# Nanobody substitutions against an Actinoplanes ankyrin repeat protein

The target is an ankyrin repeat domain-containing protein from Actinoplanes.

Target sequence: MGDAYLAHHAVEMGDLESLREEIANGADIEAVLGNISLLQHALDVEISGIHGGHGMHVDLTALVLAAGADPFRKTGWNEISAVEMAEEGGHWLAVALFRAWGHRDS

Starting nanobody, numbered sequentially along the chain: EVQLVESGGGQVETGGSLRLSCQASGSLAGFVVTAWFRQRPGKEREFVATIFKSETVRTYGSSVKGRFTISRDNAKSTVYLQMNSLKPEDTAVYYCYAWELGSESWGQGTQVTVSS

Computed backbone of the complex, before any changes:
């Protein structure tokens, strides 16, 4: 079952292979659990890694984006987009990725 | 499942400040989303502020943006709400909220009363 819970769990654990499997099984990429989208969750994990001294990585975010997540969508009651979240968290690599992504449709 | 206990509510004059605290009975380490909500008299519960586990990304409801600041101390298992420039319209019961995969928790609420 392409379960939003299992996709969010894979993101929390940094498990790219499980995340890829849940996406392939039809997980709802835009599903919000606890007012956080899958893309926002990926960013939060990566931002936590930056602040924890584990380096700047974008692999979770890139996979969710490639699966069709919209980085400009404002979600939940907090109305923050993934782009805004990446900017706020200092994740400049994700910002660069989202800018490149946005330009591909122009 | 953790228990959340709010404190710091009370009565304050217009223009005043209060700081709310939300103490968790256990670790917040797995809680991706923590937030404050409020319920004004005769109204439905409404969003006030969110802070994520990274402790840096924050969002606010439009009516409180610029006046309220949410913060989170994962080591102390505590979430805070600094409320400045308070108005009578901020009178409400304030609730702490925490979410992790498979679980969500609400506090019992703390009353904030802002007098004119």
């Amino acid at each position: 079952m392409g379960d939003a819970y299992l996709a969010h769990h894979a993101v929390e654990m940094g498990d790219l292979e499980s995340l890829r499997e849940e996406i392939a099984n039809g997980a709802d990429i835009e599903a919000v659990l606890g007012n956080i989208s899958l893309l926002q969750h990926a960013l939060d994990v990566e931002i936590s890694g930056i602040h924890g001294g584990h380096g700047m990585h974008v692999d979770l975010t890139a996979l969710v984006l490639a699966a069709g997540a919209d980085p400009f969508r404002k979600t939940g009651w907090n109305e923050i987009s993934a782009v805004e979240m990446a900017e706020e968290g200092g994740h400049w690599l994700a910002v660069a990725l989202f800018r490149a992504w946005g330009h591909r449709d122009s | 499942e953790v228990q959340l206990v709010e404190s710091g509510g009370g009565q304050v004059e217009t223009g005043g400040s209060l700081r709310l605290s939300c103490q968790a009975s256990g670790s917040l380490a797995g809680f991706v989303v923590t937030a404050w909500f409020r319920q004004r008299p005769g109204k439905e519960r409404e969003f006030v502020a969110t802070i994520f586990k990274s402790e840096t990304v924050r969002t606010y409801g439009s009516s409180v943006k610029g006046r309220f600041t949410i913060s989170r101390d994962n080591a102390k298992s505590t979430v805070y709400l600094q409320m400045n420039s308070l108005k009578p319209e901020d009178t409400a019961v304030y609730y702490c909220y925490a979410w992790e995969l498979g679980s969500e928790s609400w506090g019992q609420g703390t009353q904030v009363t802002v007098s004119s």

All structures and binding effects here are computed rather than measured, and may be mistaken.

## Candidate 1

Changing W to F at position 99, in CDR3, is predicted to be neutral. The smaller ring still lies against target L33 and G34 but leaves I36, which binder V32 picks up. Binder K53 also gains a backbone hydrogen bond to target D44. These changes may offset one another, and the starting sequence remains the working design.

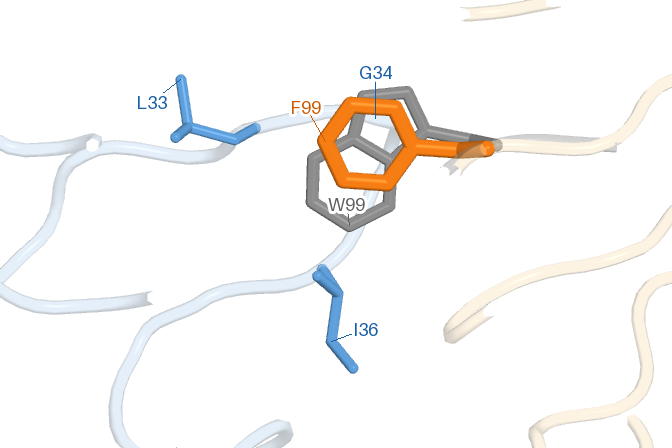
W to F at position 99 beside target L33, G34 and I36, with the old side chain gray, the new one orange and target residues blue. These views use one predicted model apiece and draw its polar contacts as dashes; some don't hold up in repeat predictions, and the text doesn't count them.

## Candidate 2

Predicted affinity falls with V to M at position 57, in CDR2. Methionine keeps valine's contacts with target M85 and E88 and also reaches I80. The contacts do not explain the loss, though a flexible chain may cost more to order than a compact one. Valine stays.

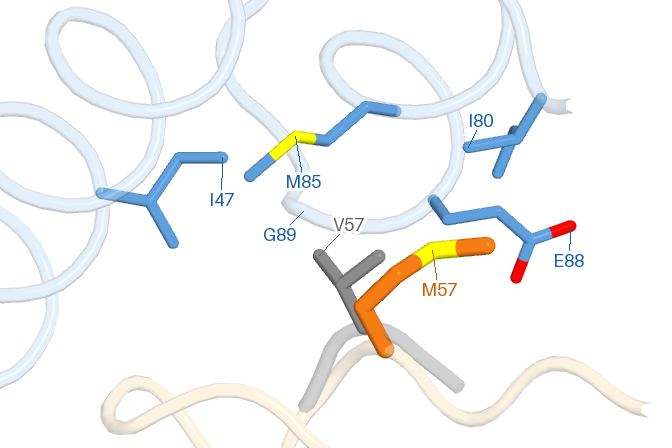
V to M at position 57, with target I80, M85 and E88.

## Candidate 3

With T to I at position 59, in CDR2, predicted affinity is about the same. Both β-branched side chains rest against target N78 and I80, and binder T56 gains a hydrogen bond to target H51. Shape may matter more here than polarity. The working design keeps threonine.

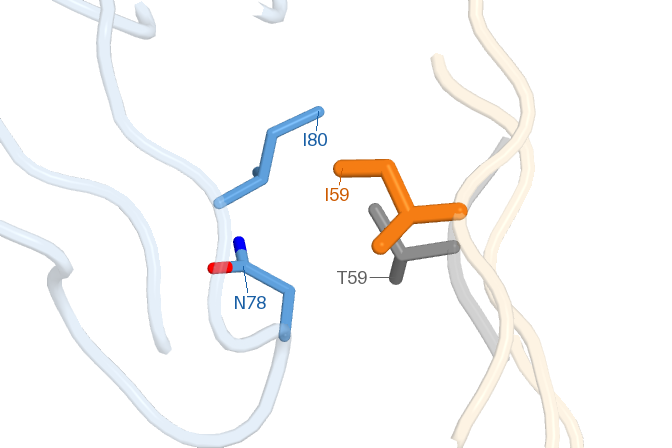
T to I at position 59, near target N78 and I80.

## Candidate 4

Substituting S to R at position 54, in CDR2, makes predicted affinity fall sharply. Serine hydrogen-bonds to target D44 through both backbone and side chain, and sits against I47 and S48. Arginine trades those bonds for salt bridges to E12 and D44. Meanwhile binder T56, V57 and T59 lose target H51, E88 and N78, respectively. The long side chain seems to displace the loop, and it is dropped.

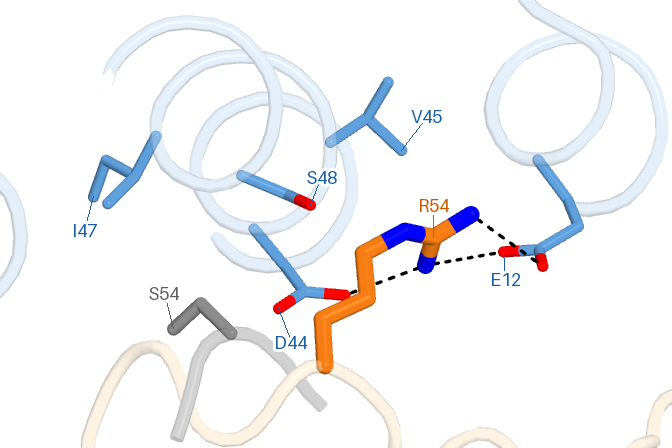
S to R at position 54, among target E12, D44, V45, I47 and S48.

## Candidate 5

Pairing A to M at position 35, in CDR1, with R to Y at position 58, in CDR2, is predicted to be deleterious. Methionine meets target N35 instead of W77, and binder Y97 loses W77 too. Tyrosine only grazes target E88, replacing an arginine with no lasting contact. Poorer packing around W77 is a plausible cause, but the substitutions cannot be separated. Neither is kept.

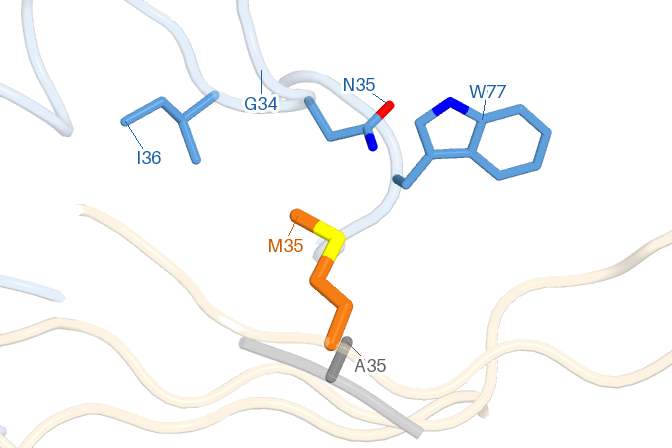
A to M at position 35, with target N35, I36 and W77.

## Candidate 6

For F to L at position 52, in CDR2, predicted affinity is lower. The phenyl ring touches target I36 and M85, whereas leucine leaves both and lies against D44. Exchanging hydrophobic partners for a carboxylate is probably a poor trade, and the working design is unchanged.

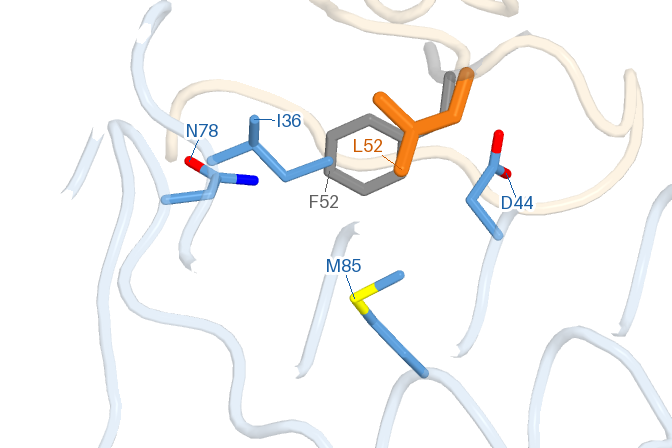
F to L at position 52, with target I36, D44 and M85.

## Candidate 7

Predicted affinity holds steady with T to S at position 56, in CDR2. Threonine's packing against target H51 gives way to a hydrogen bond from serine, and binder T59 gains one to the backbone of target N78. Either small hydroxyl residue seems acceptable, so threonine remains.

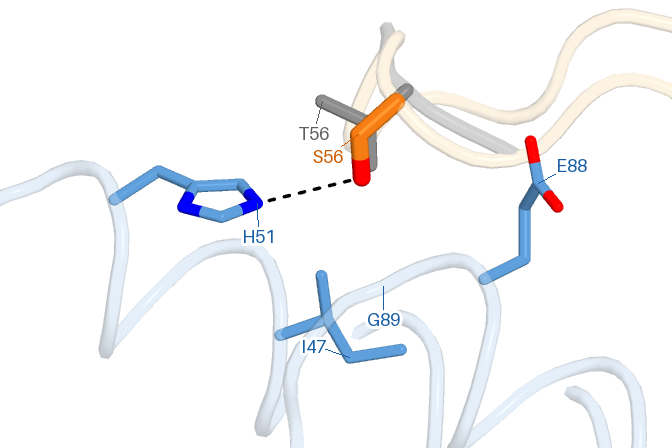
T to S at position 56, near target I47 and H51.

## Candidate 8

When T to S at position 56 is combined with L to Q at position 101, in CDR3, predicted affinity falls. Glutamine keeps leucine's partners, target Y5, H8 and H9, and adds hydrogen bonds to H9 and the H8 backbone. Serine now only brushes target H51 and its surroundings. Since serine alone is predicted to be neutral, suspicion falls on glutamine, whose bonds may not repay stripping water from its amide. The pair is set aside.

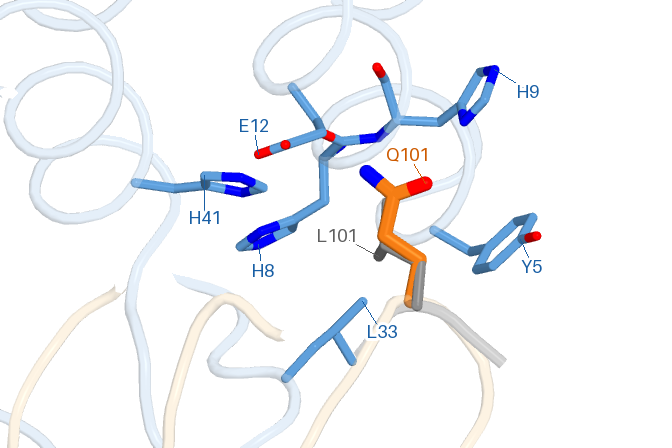
L to Q at position 101, beside target Y5, H8 and H9.

## Candidate 9

Together, F to V at position 52 and G to V at position 102, in CDR3, are predicted to be strongly deleterious. Like leucine, V52 abandons target I36 and M85 for D44. V102 makes fuller contact with target Y5 than glycine does, but may constrain its loop. Losing the ring probably contributes, though its share is unknown. Both are discarded.

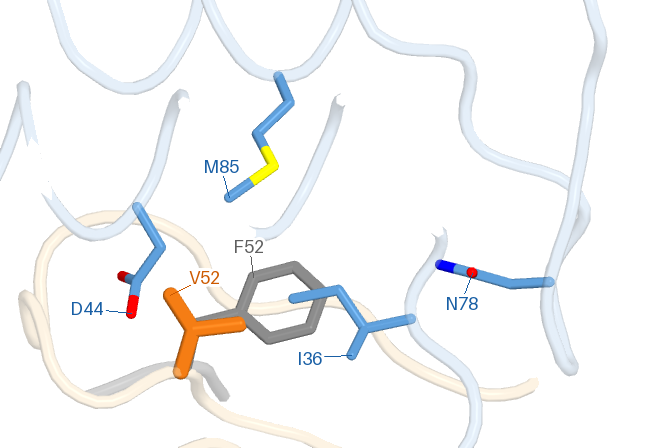
F to V at position 52, with target I36, D44 and M85.

## Candidate 10

Predicted affinity rises with F to Y at position 52. Tyrosine retains the contacts with target I36 and M85 that leucine and valine give up, suggesting that this site needs an aromatic ring's reach. No new contact accounts for the gain, although the hydroxyl may suit the polar surroundings. This becomes the working design.

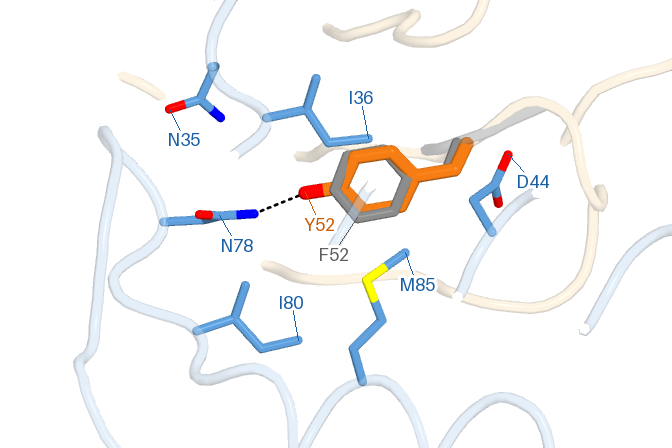
F to Y at position 52, among target I36, N78 and M85.

## Candidate 11

With S to H at position 54 and L to F at position 101, predicted affinity is much lower. Histidine hydrogen-bonds to target E12 but loses serine's bonds to D44, and binder T56 leaves target H51, much as with arginine. F101 gains a backbone hydrogen bond to target Y5 but loses H8. Either substitution could be responsible, and neither carries forward.

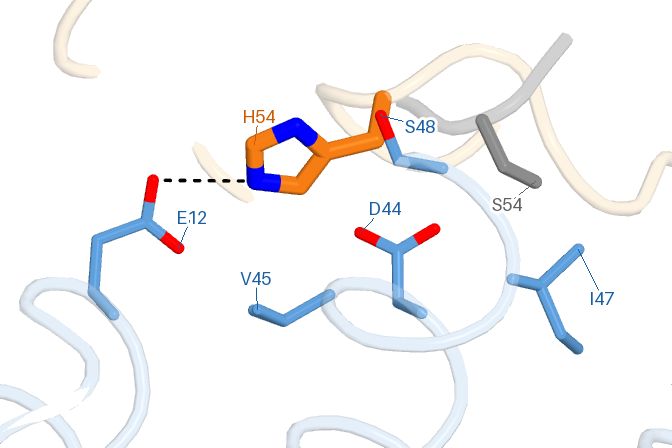
S to H at position 54, near target E12, D44 and S48.

## Candidate 12

On its own, L to Y at position 101 is predicted to be deleterious. Tyrosine touches target Y5, H9 and E12 but, like phenylalanine, misses H8. Taken with the glutamine result, this suggests that the helical surface prefers a nonpolar, medium-sized aliphatic group. Leucine stays.

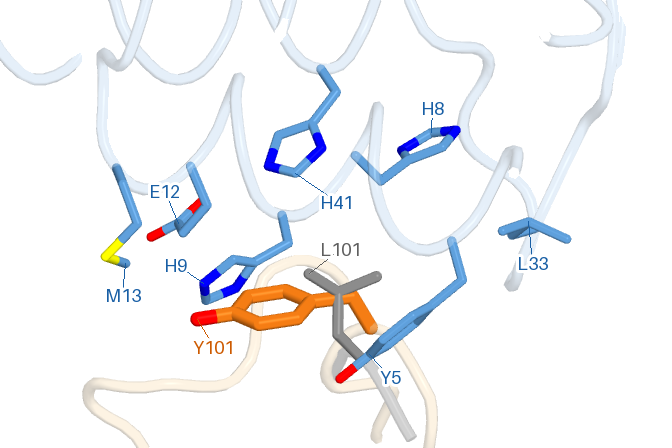
L to Y at position 101, with target Y5, H8, H9 and E12.

## Candidate 13

Predicted affinity falls for V to L at position 33 with A to V at position 35, both in CDR1. In the working design, binder V33 nestles against target I36 and W77, while its leucine replacement only skims G34 and I36. Binder V35 keeps alanine's contact with W77. There may be little room for extra bulk here, and the pair is not kept.

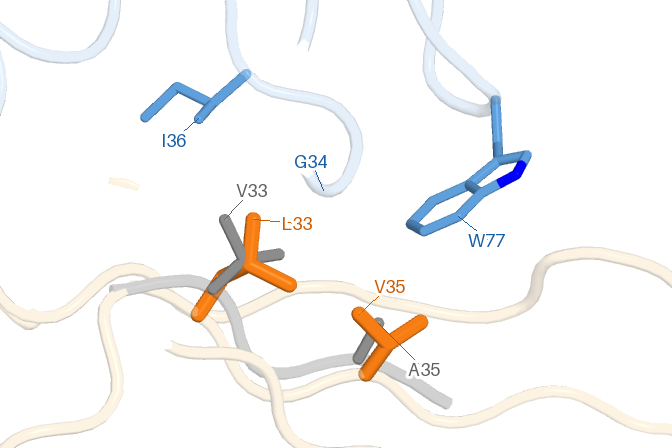
V to L at position 33 and A to V at position 35, beside target G34, I36 and W77.

## Candidate 14

After T to S at position 50, in CDR2, predicted affinity is lower. Threonine lightly touches target N35, W77 and N78, whereas serine contacts W77 more fully and hydrogen-bonds to N78. These contacts do not explain the decline. Threonine, which is retained, may better support the binder's own β-strand.

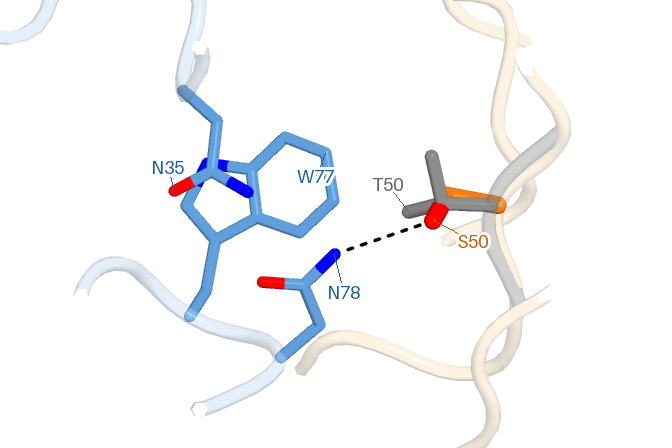
T to S at position 50, near target N35, W77 and N78.

## Candidate 15

Introducing V to Y at both positions 32 and 33, in CDR1, is predicted to be highly deleterious. Y32 extends from target H41 to E12 and I36. Y33 keeps target I36 and W77 and adds a hydrogen bond to the N35 backbone. The richer contacts give no reason for the loss, though the rings may crowd the interface. Both valines stay.

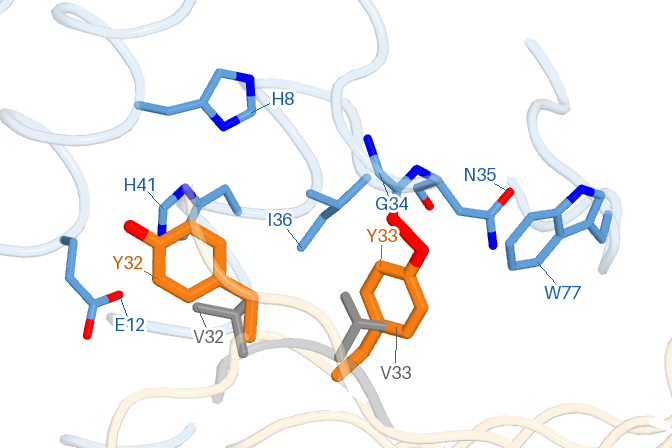
V to Y at positions 32 and 33, with target E12, N35, I36, H41 and W77.

## Candidate 16

In the working design containing Y52, W to F at position 99 is predicted to be beneficial. Phenylalanine again holds target L33 and G34 and releases I36, and binder K53 again gains its backbone bond to target D44. This time binder L101 also reaches target H41, so the smaller ring may let CDR3 settle closer. A substitution that looks neutral in one background can matter in another, and F99 joins the working design.

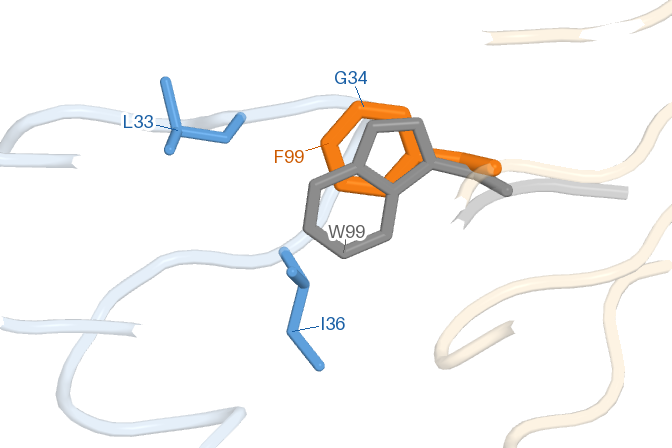
W to F at position 99, beside target L33, G34 and I36.

## Candidate 17

Predicted affinity is higher with K to R at position 53 and S to N at position 54, both in CDR2. Arginine keeps lysine's salt bridge to target E12 and backbone bond to D44, and adds a salt bridge to D44. Asparagine preserves serine's hydrogen bonds to D44 and its contacts with I47 and S48. The pair appears to engage the acidic patch without disturbing the loop. Neither can be credited alone, and both are kept.

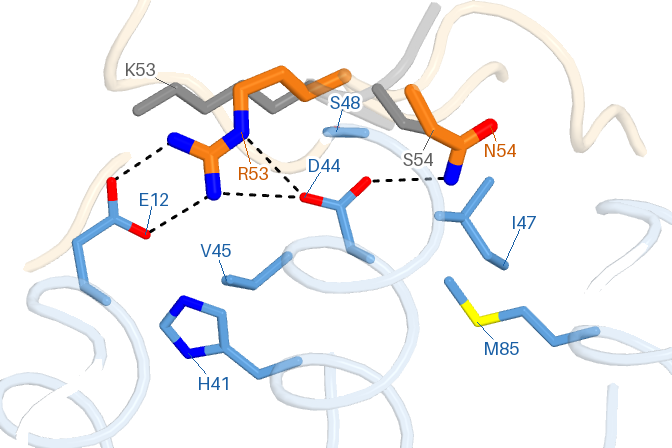
K to R at position 53 and S to N at position 54, with target E12, D44, I47 and S48.

## The final design

The best design overall carries Y52, R53, N54 and F99, and its predicted affinity is much higher than at the start. In its confidently modelled interface, Y52 also hydrogen-bonds to target N78.

Final sequence: EVQLVESGGGQVETGGSLRLSCQASGSLAGFVVTAWFRQRPGKEREFVATIYRNETVRTYGSSVKGRFTISRDNAKSTVYLQMNSLKPEDTAVYYCYAFELGSESWGQGTQVTVSS

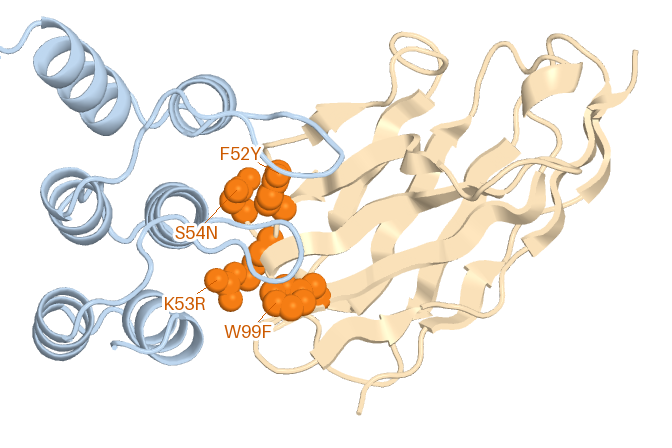
The whole final complex, with the target pale blue, the binder pale orange and side chains that differ from the start as orange spheres.

## What this target wants

The predictions favor an interface centered on CDR2. Position 52 wants an aromatic ring against target I36 and M85, preferably tyrosine. The acidic E12 and D44 are best met by arginine at 53, paired with a small polar residue at 54 that preserves the hydrogen bonds to D44. Compact side chains suit positions 50, 56, 57 and 59, with threonine preferred over serine at 50.

Around target I36 and W77, the models favor small CDR1 residues at 32, 33 and 35, with binder F37, F47 and Y97 enclosing the tryptophan. In CDR3, they favor phenylalanine at 99 against target L33 and G34, at least alongside Y52, and leucine at 101 against target Y5, H8, H9 and H41.

They argue against aliphatic residues at 52, arginine or probably histidine at 54, methionine at 57, added bulk in CDR1, and polar or aromatic replacements at 101. Extra contacts often accompany lower predicted affinity here, so the safer changes preserve existing packing and hydrogen bonds.